# Mutations in a nanobody modeled against a bacterial DUF370 domain-containing protein

Target, a DUF370 domain-containing protein: MFIHIGDDHVIESEDVISIIDCELLSSSSIVEEMIFNQRKNQRVFETPDADAKAIVITKDYIYFSSLSVLTLKKRANMTSTLNKLEDFSEGTVE

Starting nanobody, numbered sequentially along the chain: EVQLVESGGGLVQPGGSLTLSCAASGSTLSNYDVAWYRQAPGKKRELVAGITRSGNPLYADSVKGRFTISRDNAKNSVYLQMNSLRAEDTAVYYCAVHDPAFREVRHWGQGTLVTVSS

This is the structural model for those sequences.
């Protein structure tokens, strides 16, 4: 399943590891170091106007997004829920 | 408006040392993360070192052990001590101000040239 994360970026919902509010990023030294490491490896996608509200963390890249964390989580949860219902239905019907 | 002025670049022999400075005006650096980037001719600008607003230094693998980043909030400045310089360190070095956790860059400096040549 693909989700739109703003700025013409579309990612697979299964690749999403975490969605974090930009205002909360500096509260974790692990997150700070991860962002630094991704920047040094040129694996960061930024917003056109530097107006990000959220960061979307995937296995290989991080994406800044001007969409709210709530919006992004609803999109990711909606997709994840549908996938789980499909898997559960297959297992349960047995 | 924040302005960043780099200084300390120049010509140096391999194995030599330089100290780069980044002085800010128009705003205090104390609430920001600061990084040094470099761009060699024909190459993409690359991250070299960063220092968090709390003083935690981070380095690219290519400079770890040779470069030391530091900040002096009272002087509103950030420094890059470059030791054991190599030809591949030749580049224009840029100071950059990031929002905390190395979020998007707010401001770039104009750059200072470092040339490492025999």

All structures and effects on binding were computed, and none has been tested by experiment.

## E104->P

Relative to the starting design, E104->P made the nanobody a much better predicted binder. In CDR3, the glutamate had hydrogen-bonded to target T47 and A52, but lay near the like-charged E46. Proline rested against target A52 and F64, and binder R103 gained a salt bridge to target E23. Relief of repulsion and a stiffer loop may both have helped. This became the working design.

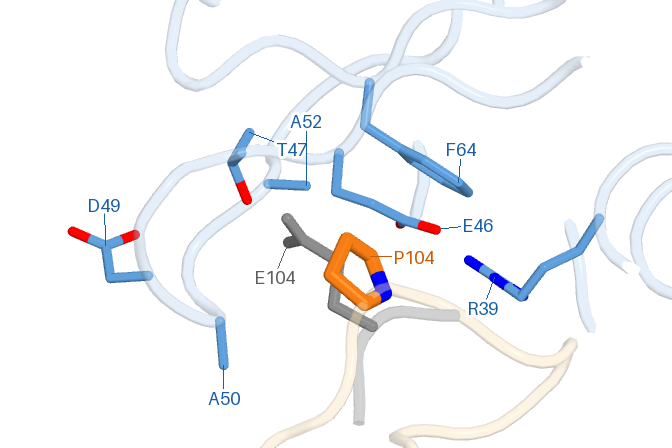
E104->P, with the old side chain in gray, the new one in orange and target residues, including E46, A52 and F64, in blue. Dashes in these pictures mark polar contacts in a single prediction; only those that persist from model to model count as bonds in the text.

## R103->Y

The R103->Y variant was expected to bind far less tightly than the working design. The CDR3 arginine had lain against target C22, L25 and F64 while pairing with E23. Tyrosine cannot form that salt bridge, although the variant could not be placed reliably enough to examine its contacts.

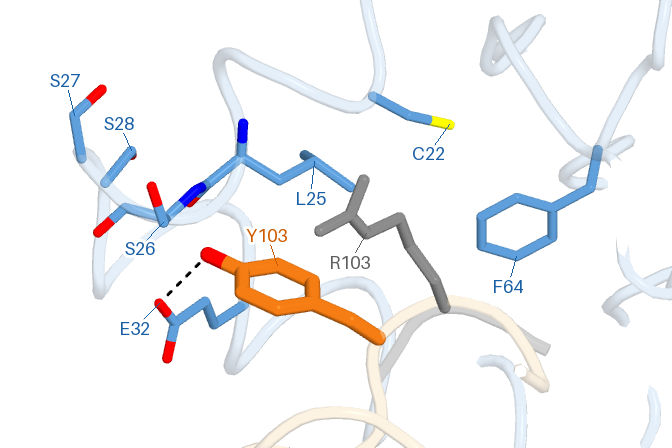
R103->Y beside target C22, L25 and F64.

## R106->T

For the binder carrying R106->T, modeled association was strongly disfavored relative to the working design. This CDR3 arginine had rested on target A50, which threonine only grazed. Binder R103 also lost its bridge to target E23, suggesting an effect transmitted along the loop.

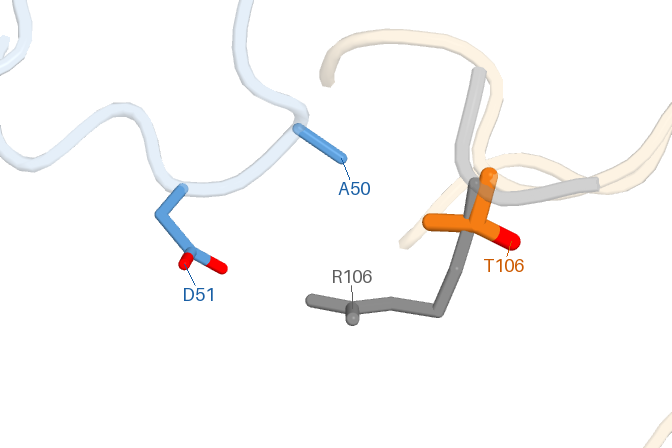
R106->T near target A50 and D51.

## V105->F

When V105->F was modeled, the complex was greatly destabilized. The CDR3 valine had only brushed target A50, while phenylalanine found no lasting contact and the nanobody sat differently. The ring may have been too bulky for the earlier arrangement.

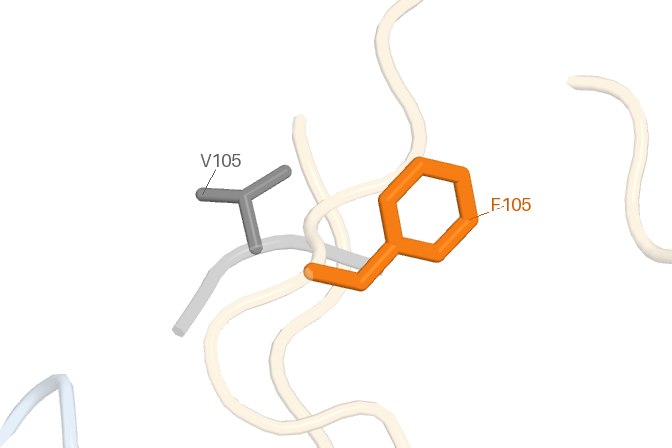
V105->F, with the old binder superimposed on the new pose.

## T52->K

Relative to the working design, T52->K in CDR2 made the nanobody a much poorer predicted binder. Threonine had scarcely reached target E32, whereas lysine formed a salt bridge with it. Binder Y37 also met target R39, and binder D33 no longer lay near target E32. These apparently favorable changes did not explain the result.

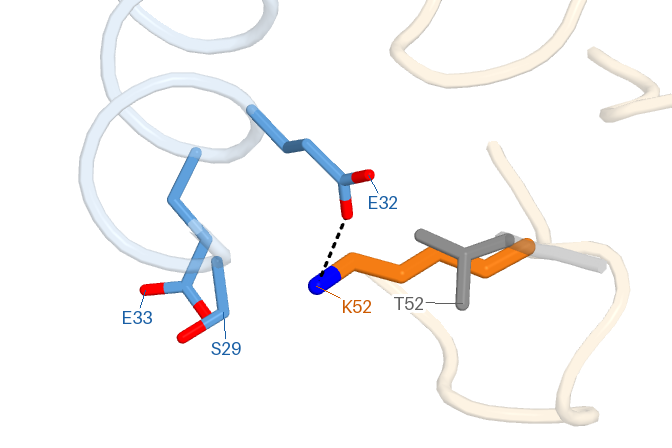
T52->K near target S29, E32 and E33.

## R103->G

The R103->G variant was expected to bind less tightly than the working design. Glycine made a backbone hydrogen bond to target R39, and binder A60 met target K40. These gains apparently did not replace the arginine's packing against target C22, L25 and F64 or its charge pairing with E23.

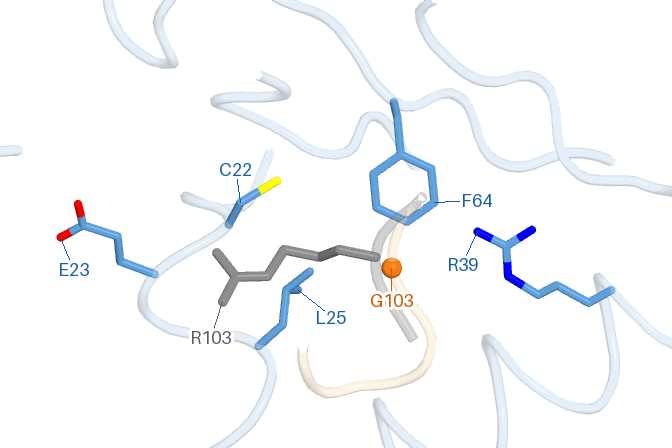
R103->G with target C22, E23, L25, R39 and F64.

## P104->A

With P104->A, predicted association was disfavored relative to the working design. Alanine gave up the contacts with target A52 and F64 and only skimmed R39 and E46. Binder R103 traded its bridge to target E23 for a backbone hydrogen bond to target R39. Since alanine is also uncharged, proline probably offered more than the removal of a charge.

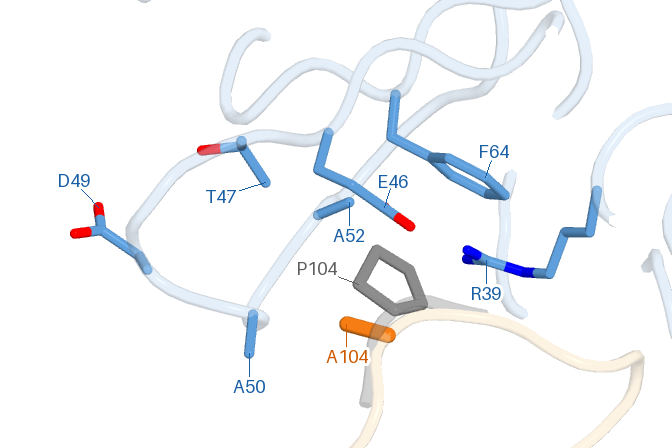
P104->A among target R39, E46, A52 and F64.

## F102->W

When F102->W was modeled, the complex was stabilized. Tryptophan kept this CDR3 position's contact with target F36 and its backbone hydrogen bond to R39, and also reached E32 and I35. The larger ring plausibly covered more of the target helix. The mutation joined E104->P in the working design.

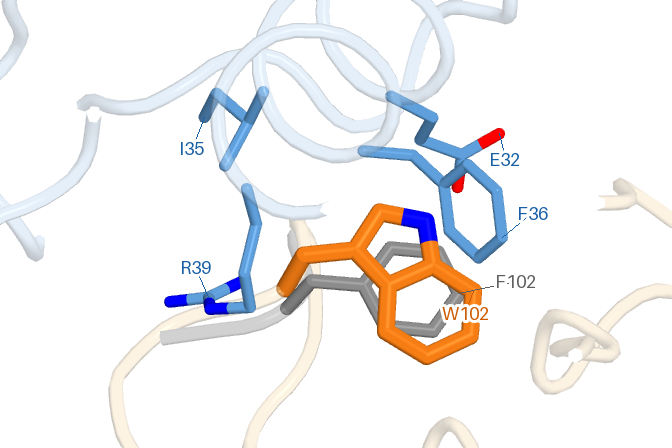
F102->W against target E32, I35, F36 and R39.

## H98->Q

Compared with the working design, H98->Q gave a much poorer predicted binder. The CDR3 histidine had lain against target R39, and the variant had no dependable placement. A flat ring may support that arginine better than a flexible amide does.

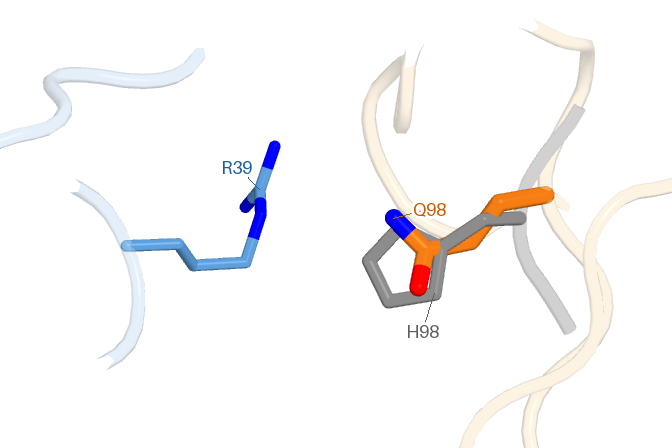
H98->Q beside target R39.

## P104->L

The P104->L variant was predicted to bind far less tightly than the working design. Leucine contacted target E46 and P48 in place of A52 and F64. Binder A60 reached target K40, but binder R103 again lost target E23. Hydrophobicity alone thus seemed unable to substitute for proline's ring.

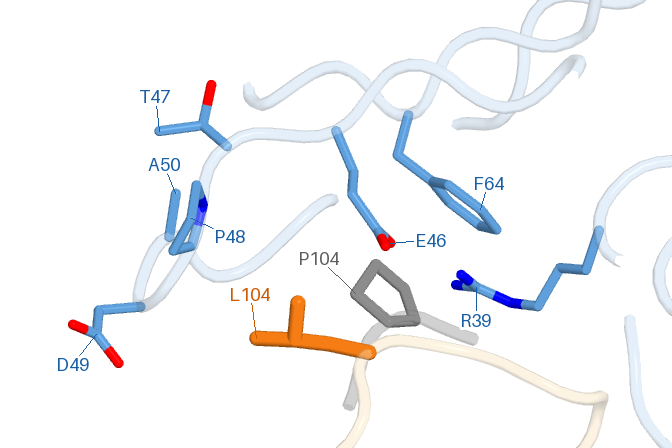
P104->L with target E46, P48 and F64.

## L58->D

For the binder carrying L58->D in CDR2, computed association was on par with the working design, which was retained. Aspartate kept leucine's contact with target F36 but not E33, and binder Y59 gained a backbone hydrogen bond to target K40. Target E32 met binder A101 instead of W102 and was no longer near binder D33. Gains and losses may have canceled.

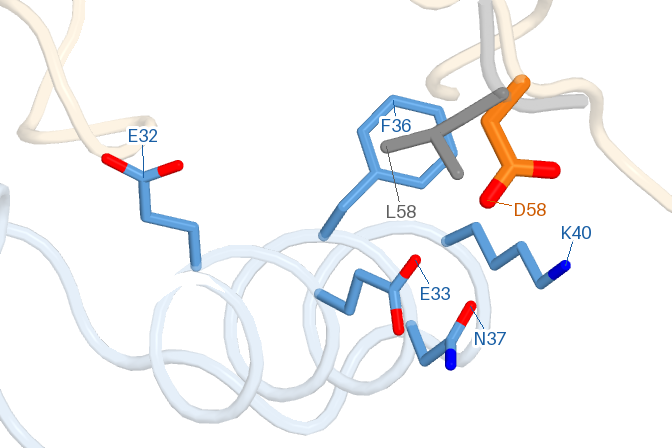
L58->D near target E33, F36 and K40.

## P104->S

In the model, P104->S greatly destabilized the complex. Like alanine, serine lost target A52 and F64 and made only glancing contact with R39 and E46. Binder R103 exchanged its bridge to target E23 for a backbone hydrogen bond to target R39, while binder A60 met target K40. Of the residues tried here, only proline supported the bridge, perhaps by restraining the backbone.

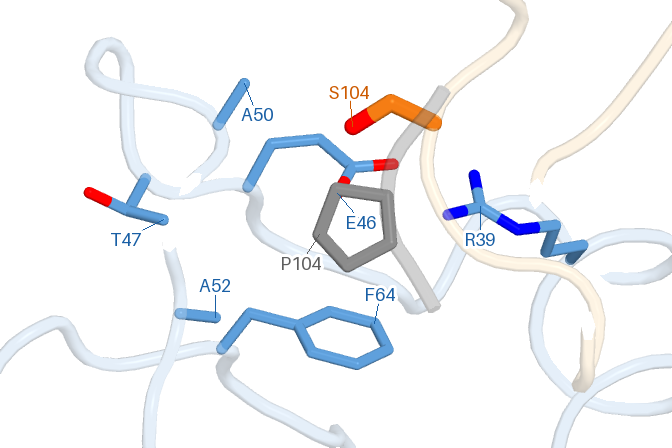
P104->S among target R39, E46, A52 and F64.

## A101->Y + W102->T

Relative to the working design, A101->Y + W102->T made the nanobody a far poorer predicted binder. In CDR3, alanine had touched target L25, and tryptophan had covered target E32, I35 and F36. No trustworthy arrangement emerged for the variant. Crowding by tyrosine, loss of the indole ring, or both could have been responsible.

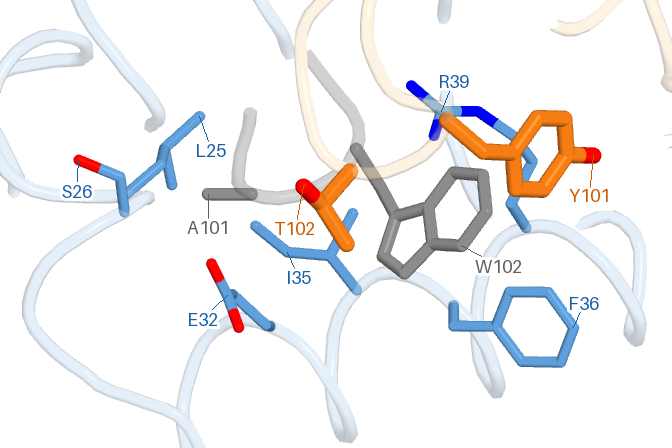
A101->Y + W102->T with target L25, E32, I35 and F36.

## W102->Q

The W102->Q variant was expected to bind much less tightly than the working design, and its position on the target was uncertain. Glutamine lacks the broad aromatic face that had covered target I35 and F36. This single mutation suggested that losing the ring was damaging in itself.

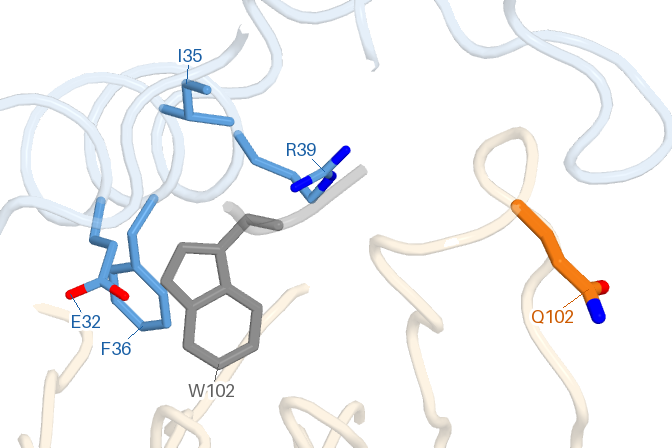
W102->Q, superimposed on the earlier design's pose, with target E32, I35, F36 and R39.

## L58->F

With L58->F, predicted association matched that of the working design. Phenylalanine touched target E33 and F36 just as leucine had, so the ring apparently added little. Leucine was retained.

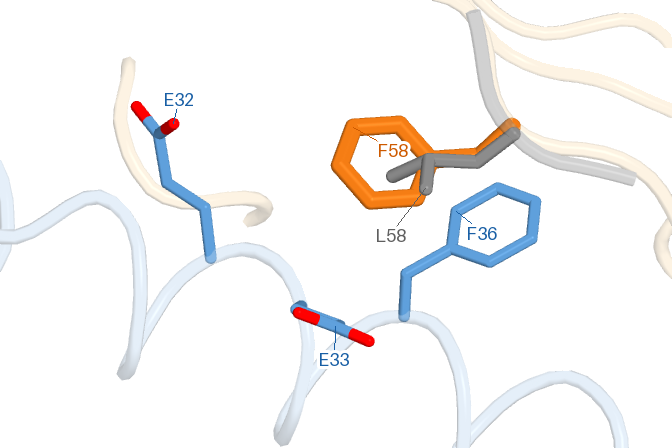
L58->F beside target E32, E33 and F36.

## A101->N

When A101->N was modeled, the stability of the complex was essentially unaffected. Asparagine preserved the contact with target L25 and added a hydrogen bond to the backbone of S26. That bond may only have repaid the cost of removing water from the amide, and the mutation was not kept.

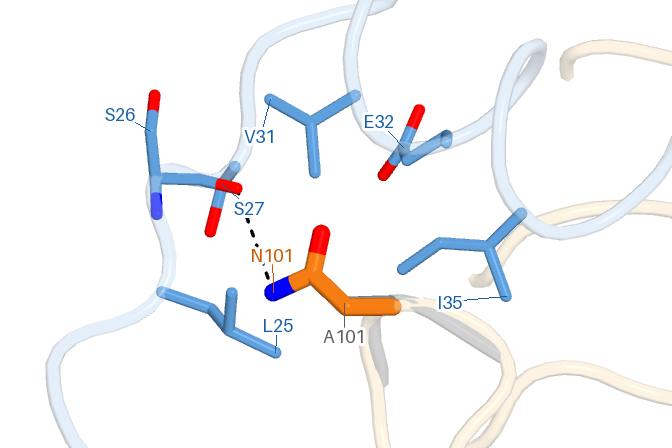
A101->N near target L25 and S26.

## V105->W

Against the working design, V105->W produced a much poorer predicted binder. Valine had made only marginal contact with target A50, yet the tryptophan variant could not be positioned with confidence. Together with the phenylalanine result, this suggested a poor tolerance for large rings here.

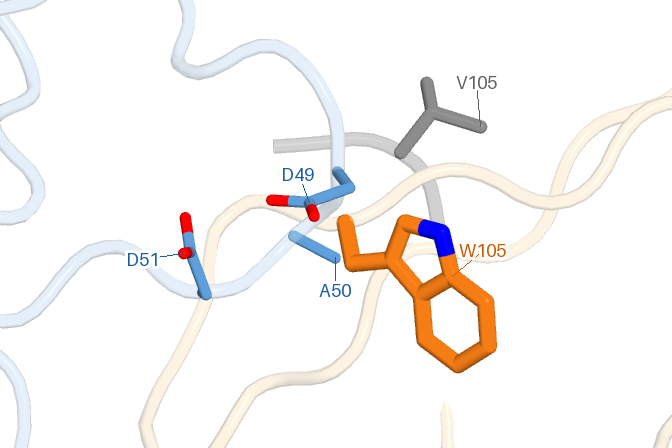
V105->W, superimposed on the earlier design's pose, with target D49, A50 and D51.

## L58->E + A101->G

The L58->E + A101->G variant was predicted to bind more tightly than the working design, and replaced it. Glutamate kept contact with target F36 despite lying near the like-charged E33, and binder Y59 gained a backbone hydrogen bond to target K40. Glycine exchanged alanine's packing against target L25 for light contact with L25, S26, E32 and I35. The hydrogen bond had also appeared with L58->D without net benefit. Glycine may have let CDR3 settle, but neither mutation was tested alone, so neither could be credited.

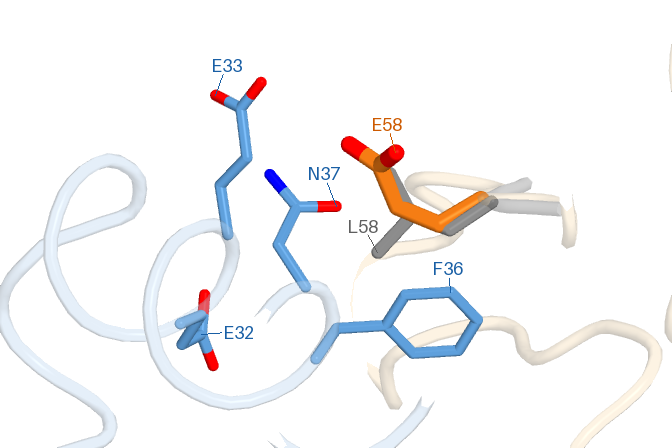
L58->E with target E32, E33, F36 and N37.

## E58->W

For the binder carrying E58->W, modeled association was strongly disfavored relative to the working design. Tryptophan removed the like-charge pairing with target E33 and lay against F36 and K40. Binder K64 was no longer near target K40, but binder Y59 lost its hydrogen bond to that lysine. Leucine and phenylalanine had been tolerated without this bond, so the indole's bulk was a likelier cause.

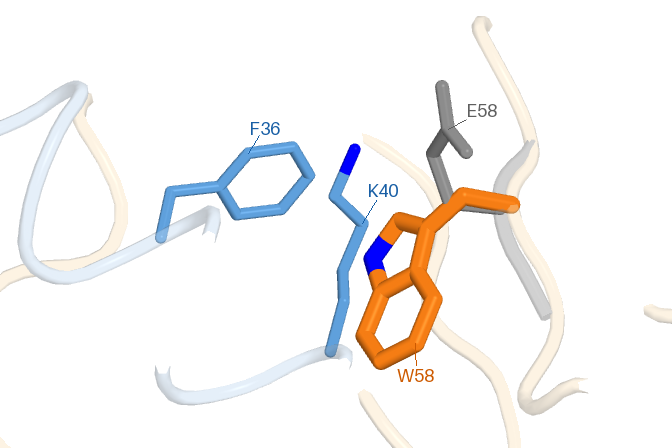
E58->W with target F36 and K40, the old binder superimposed on the new pose.

## The final design and what the predictions favored

The best design carried L58->E + A101->G + F102->W + E104->P. It had a confidently modeled interface and was predicted to bind far better than the starting nanobody.

Final sequence: EVQLVESGGGLVQPGGSLTLSCAASGSTLSNYDVAWYRQAPGKKRELVAGITRSGNPEYADSVKGRFTISRDNAKNSVYLQMNSLRAEDTAVYYCAVHDPGWRPVRHWGQGTLVTVSS

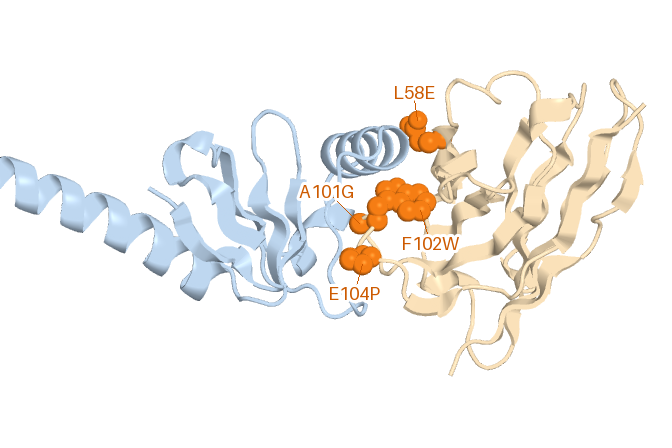
The whole final complex, with the target in pale blue, the binder in pale orange and side chains that differ from the start as orange spheres.

The predictions favored an interface carried mainly by CDR3. They called for a large aromatic residue at binder position 102, preferably tryptophan, against target E32, I35 and F36. They also favored arginine at 103, by target C22 and E23, and proline at 104, against target E46, A52 and F64. Binder H98 and R106 were worth preserving for their contacts with target R39 and A50, respectively. In the framework, L47 lay against target F36, R39 and K40, and binder D61 paired with target K40, although neither position was varied.

There was more latitude at binder position 58, beside target F36, which accepted leucine, phenylalanine or an acidic residue, and at 101, which accepted small side chains. Glutamate with glycine was the best predicted combination. The models argued against tryptophan at 58, large rings at 105, lysine at 52, and every replacement tried for W102, R103 or P104.